# A minibinder against an Enterobacteriaceae DUF5076 protein

## The starting design

The target was a DUF5076 domain-containing protein from Enterobacteriaceae: MSEAQEEMGPESGASRGEPLPASELADLAANVSGRPSPAVVWNNADRAALAAEALWFFAERTGLANDSEEMVTVIIDFLADLMHLCKQAGITTPQINGLMMLMMAAEMHVEMEEGEIG

The starting binder had three helices and a short tail: MTVQEQFDALADGWFAGAREIKAAYPKGSPERRRRLDALTERDFAKIRPFLRANGLARFDPLFTYPPR

Here is the predicted structure of the unmutated complex.
């Protein structure tokens, strides 16, 4: 039985450290929805919205796009599925966790992007 | 030590160094970038031969190419 985590709160849950709902993914995705492929002006908010668009599509396909789900649950389930994919594709083997190697590269991207204007 | 344990130790070293650099230098500063590049060069010089020795050369481009 899923327990509903409603905060009808007078203030934003994100501002108070409360869990963000899965539906926030759809709201963030709307910032880039229907736009053509990027050219020169992706900023970090756009990058995050593109990730939210992919995660919302995943949430819809897997039954997580409902009022009681938290964004963190969607992300965890996606990451678990990504781990399965990495194993099946040979990115992860018994010898090496290839997903962790990819995460190192991703952190380098984030470091450079957080230091940029744009 | 297993291959995984050896890789984890190499990766932990890079993350620890990167964390120290990020704490010491502001985002976007040229000095932060220079120090991260130097750390990367030093640690990837250890990681790449490790990958080749263990049949993992397919991951080599992850540790030689700049960010997108």
């Amino acid at each position: 039985m899923s327990e509903a985590q409603e905060e009808m709160g007078p203030e934003s849950g994100a501002s108070r450290g409360e869990p963000l709902p899965a539906s926030e993914l759809a709201d963030l995705a709307a910032n880039v929805s229907g736009r053509p492929s990027p050219a020169v002006v992706w900023n970090n908010a756009d990058r995050a919205a593109l990730a939210a668009e992919a995660l919302w599509f995943f949430a819809e396909r897997t039954g997580l796009a409902n009022d009681s789900e938290e964004m963190v649950t969607v992300i965890i389930d996606f990451l678990a599925d990504l781990m399965h994919l990495c194993k099946q594709a040979g990115i992860t083997t018994p010898q090496i966790n290839g997903l962790m190697m990819l995460m190192m590269a991703a952190e380098m991207h984030v470091e450079m992007e957080e230091g940029e204007i744009g | 030590m297993t291959v995984q344990e050896q890789f984890d130790a190499l990766a932990d070293g890079w993350f620890a160094g990167a964390r120290e650099i990020k704490a010491a230098y502001p985002k976007g500063s040229p000095e932060r970038r220079r120090r991260l590049d130097a750390l990367t060069e030093r640690d990837f010089a250890k990681i790449r031969p490790f990958l080749r020795a263990n049949g993992l050369a397919r991951f080599d481009p992850l540790f030689t190419y700049p960010p997108r």

Nothing was measured in a lab, and every structure and outcome here was computed.

The binder lay along a methionine-rich target helix. Its F7, W14, F44, F59 and F63 covered the target's M101, M104 and M108, while its K22 and R32 paired with the acidic target residue E111. Binder Q4 and R58 hydrogen-bonded to the target loop running from G90 to N97. Residues numbered above 68 always belong to the target.

Each candidate was built on the running best and replaced it only if predicted to be better.

## The helical faces

The first swap was F15->R, in helix 1, where the phenylalanine had rested against target M104 and E107. The variant was predicted to bind far better and became the running best. R15 gave up M104 but formed a salt bridge with E107, which binder W14 now also touched. A positive side chain probably suited this acidic neighbor better than an uncharged ring.

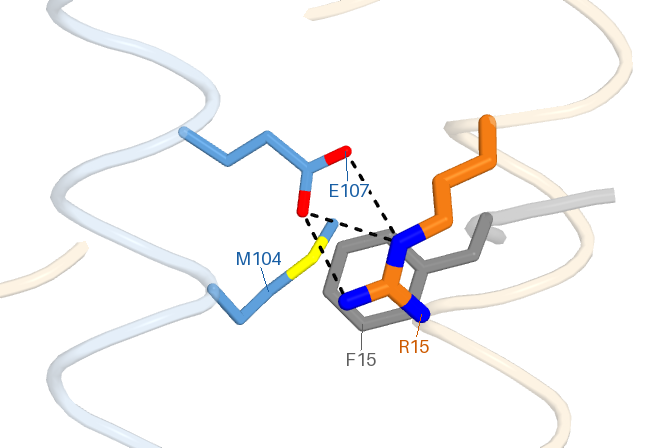
F15->R beside target M104 and E107, with the old side chain gray, the new one orange and target residues blue. Only one of the repeated predictions is pictured each time, with dashes for its possible hydrogen bonds; the description keeps to bonds found in a majority of the models.

Q4->N, L36->F and L62->R came together, one per helix. Q4 had bonded to the target's N97 backbone, L36 had grazed E111, and L62 had lain against M101 and L102. Carrying these swaps, the binder formed a weaker predicted interaction than the running best. N4 kept its bond, but F36 and R62 found no lasting partner, and the binder shifted. Losing leucine's hydrophobic contact may have contributed, though no swap was isolated.

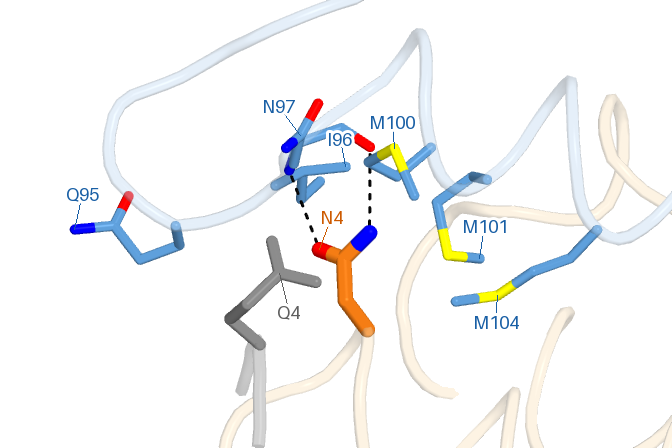
Q4->N near target Q95, I96, N97 and M101.

R58->A shortened a helix 3 side chain that had hydrogen-bonded to the backbone of target G90. The computed verdict was greatly reduced binding. Alanine made no stable contact, suggesting that arginine's long reach and hydrogen-bond donors helped secure this loop.

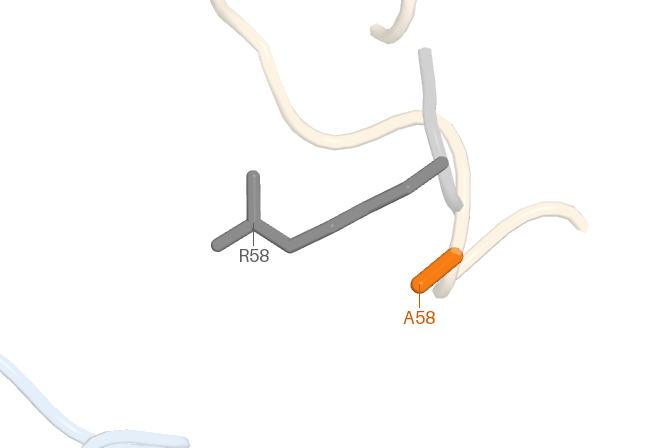
R58->A, with the old binder overlaid on the new pose and no target residue near enough to draw.

A11->F enlarged a helix 1 residue that had sat against target M104. This variant probably bound worse, by prediction. The ring touched M104 and E107, but binder W14 lost M104. Despite new contacts elsewhere, the added bulk may have crowded an already filled patch.

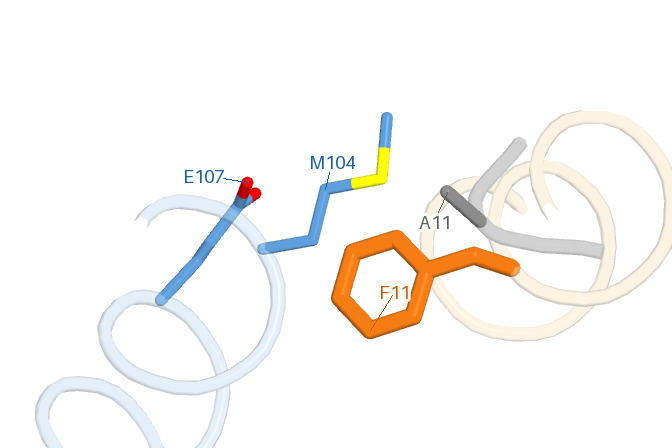
A11->F beside target M104 and E107.

The next candidate combined W14->Y, R58->Q and F59->Y. In helix 1, W14 had spanned target M104, E107, M108 and E111; in helix 3, R58 had held G90 and F59 had covered I91 and M101. Its modelled interaction was weaker than that of the running best. Y59 added a hydrogen bond to the I91 backbone, but Y14 retained only M108 and Q58 lost G90. That last loss echoed the alanine result, although the blame could not be divided.

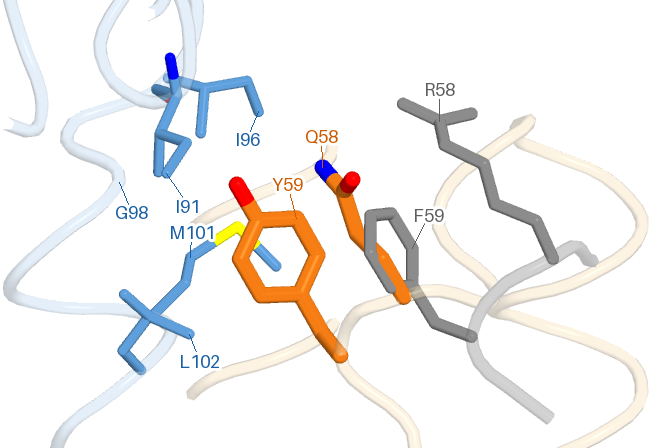
F59->Y and R58->Q near target I91, M101 and L102, with the old binder overlaid on the new pose.

## The tail and helices 1 to 3

P66->R changed a tail residue that had no persistent target contact. The predicted verdict was improved binding, and this became the running best. R66 had no steady partner either, but binder Y65 gained a hydrogen bond to target E113, and binder R68 paired backbones with target W42. Removing the rigid proline may have let the tail settle, and positive charge may have suited the acidic surface.

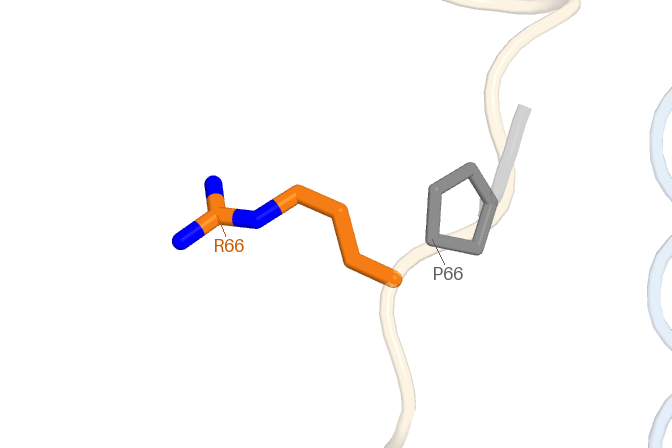
P66->R, with the old binder overlaid on the new pose and no target residue near enough to draw.

Q4->R, R15->H and Y65->W were tried together. Q4 had bonded to the target backbone at Q95 and N97, R15 had paired with E107, and Y65 had lain on H109 and M112 while bonding to E113. The variant was predicted to bind far worse. Its placement was too uncertain for contacts to be read. Histidine, usually neutral, would be a poor salt-bridge partner, but any of the swaps could have been responsible.

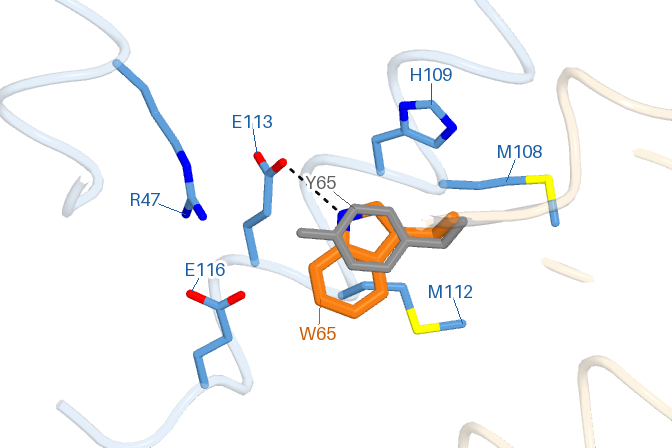
Y65->W near target H109, M112, E113 and E116.

F44->Y and L51->Q in helix 2 accompanied R58->D. The old residues had, respectively, leaned on target M108, brushed M101 and bonded to G90. Carrying these swaps, the binder formed a much weaker computed interaction. Q51 still brushed M101, but Y44 and D58 lost their partners. Aspartate cannot ordinarily donate arginine's hydrogen bond, and added polarity may have suited the methionines poorly.

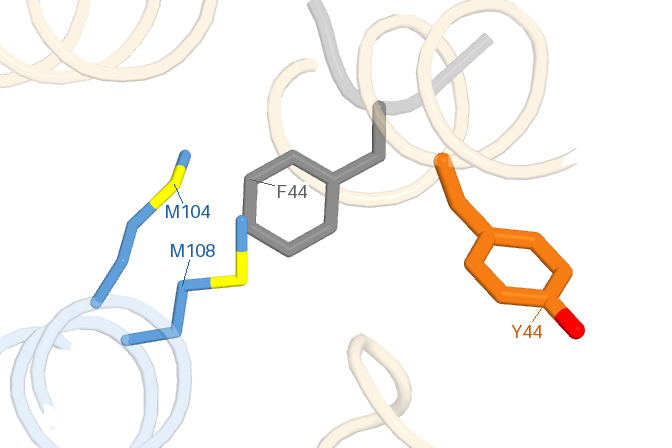
F44->Y near target M104 and M108.

R68->M altered the binder's terminal residue, which had formed a salt bridge with target E113 and backbone bonds with target W42 and R47, despite sharing the latter's charge. The modelled verdict was sharply reduced binding. M68 nestled against target W42 and L50, but the polar links vanished and the binder moved. The salt bridge apparently mattered more than any repulsion from target R47.

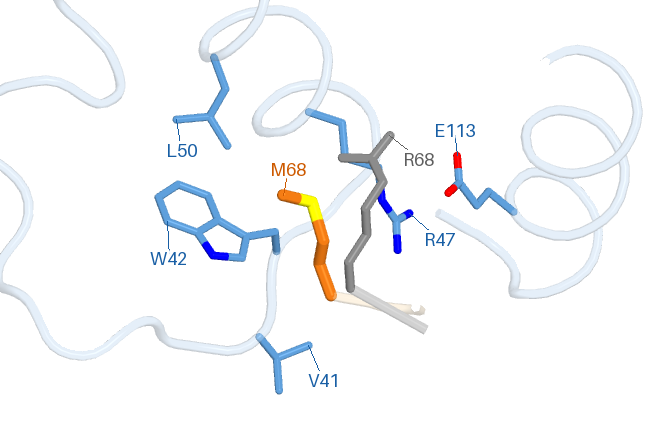
R68->M among target W42, R47, L50 and E113.

## The patch around target I96 and M101

F7->M, R58->S and F59->L formed the next candidate. F7, in helix 1, had covered target I96, M101 and M104, R58 had held G90, and F59 had touched I91 and M101. The variant was expected to bind worse. M7 lost I96, L59 lost I91, and S58 reached nothing consistently. Each loss loosened contact with the same target loop, a plausible shared cause.

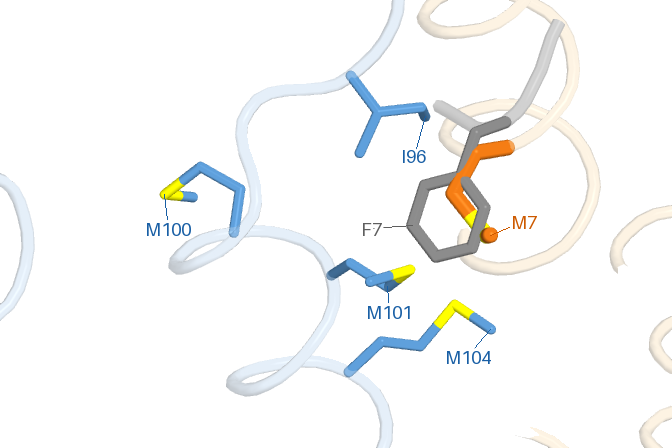
F7->M near target I96, M101 and M104.

Q4->M, F7->L and L62->F changed residues that had, respectively, bonded to target Q95 and N97, covered I96, M101 and M104, and touched L102. With these swaps, the predicted interaction was weaker than that of the running best. M4 traded its hydrogen bonds for packing on I96 and M100, L7 lost I96, and F62 kept L102. Hydrophobic contact may not have repaid the lost bonds and ring, though their separate effects were unresolved.

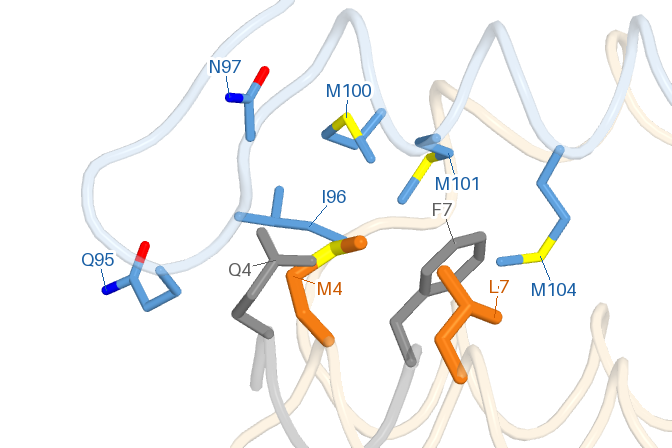
Q4->M and F7->L near target Q95, I96, N97, M100 and M101.

## The binder's connecting loop and the acidic edge

G28->S lay between helices 1 and 2, where glycine had made no lasting target contact. The computed verdict was essentially unchanged binding, so the swap was not kept. Serine also stayed clear of the target, and contact changes elsewhere seemed to balance out.

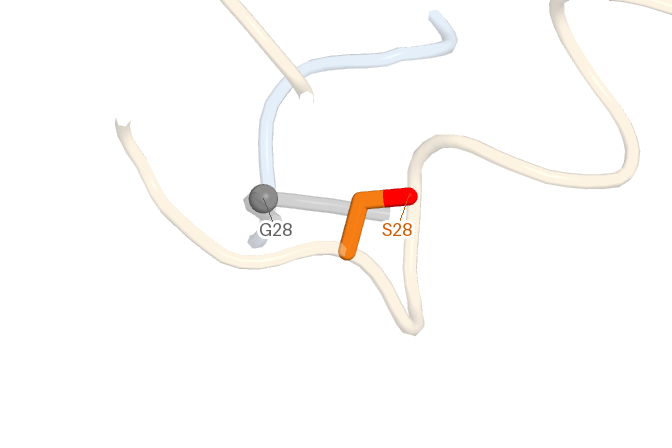
G28->S, with the old binder overlaid on the new pose and no target residue near enough to draw.

R15->K exchanged the side chain that had paired with target E107 for another positive one. The variant was predicted to bind worse. Lysine kept the salt bridge, but the binder shifted and its V3 and Q4 lost contacts with Q95 and I96. Charge alone seemed insufficient; arginine's broader hydrogen-bonding group may have set the position better.

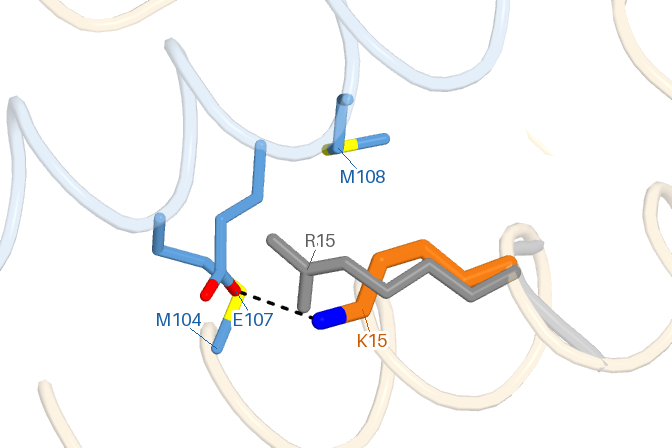
R15->K near target M104, E107 and M108, with the old binder overlaid on the new pose.

## Around target M108 and E111

F44->M replaced the helix 2 ring that had leaned on target M108. Carrying it, the binder formed a stronger modelled interaction and became the running best. M44 kept M108, binder R33 gained a bond to the E111 backbone, and helix 3 added packing, while V3 and Q4 lost contacts with Q95 and I96. Methionine's flexibility may have allowed a different fit, but the contacts did not clearly explain the gain.

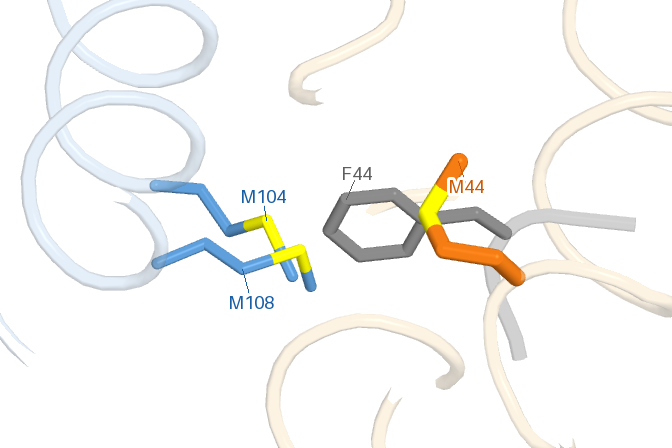
F44->M beside target M104 and M108.

The next candidate joined W14->Y, the reversal M44->F, and D60->E in helix 3. W14 had spanned target M104, E107, M108 and E111, M44 had touched M108, and D60 had lacked a steady partner. The predicted verdict was improved binding, making this the running best. Y14 covered M104 and M108, F44 touched M108, and E60 stayed unengaged. Binder V3 and Q4 regained their loop contacts as helix 3 shed some packing. Since Y14 had appeared in a weaker candidate and F44 had been outdone by methionine, the credit belonged only to the combination.

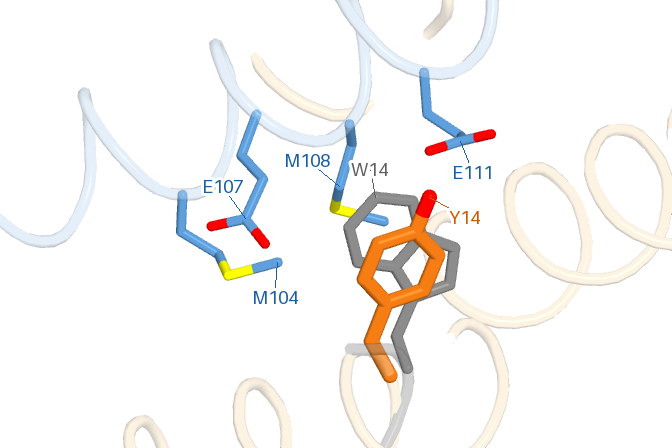
W14->Y near target M104, E107, M108 and E111.

K22->R changed a helix 1 lysine that had formed a salt bridge with target E111. The variant was predicted to bind about equally and was not kept. Arginine made the same bridge, suggesting that either positive side chain served here.

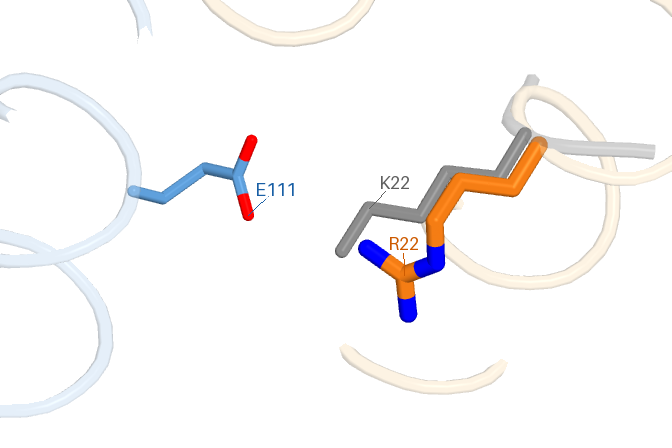
K22->R beside target E111.

## The whole complex

The best design carried F15->R, P66->R, W14->Y and D60->E, with F44 restored. It had a confidently modelled interface and was predicted to bind far better than the start.

Its sequence was: MTVQEQFDALADGYRAGAREIKAAYPKGSPERRRRLDALTERDFAKIRPFLRANGLARFEPLFTYRPR

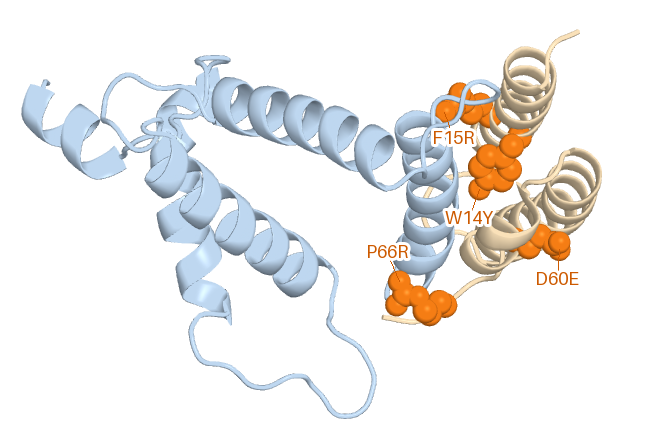
The final complex, with the target pale blue, the binder pale orange and side chains that differ from the start as orange spheres.

## What this target wants

The predictions favored a hydrophobic center bordered by positive charges. Binder F7, Y14, F44, F59, L62 and F63 covered the target's I91, I96, M101, L102, M104 and M108. Position 44 accepted phenylalanine or methionine, depending on context, while position 11 did better as alanine than as a bulky ring.

At the acidic edge, they favored arginine at binder 15 for E107 and at 68 for E113, with lysine or arginine at 22 for E111. Arginine also beat proline at 66, and in the final model its backbone bonded to target H109. Binder R58 supplied a hydrogen bond to target G90, and every candidate that replaced it fared worse.

The predictions argued against removing the arginines at 15, 58 and 68, even for lysine at 15. Keeping Q4, F7, F59, L62 and Y65 also looked prudent, although these were only ever changed alongside other swaps.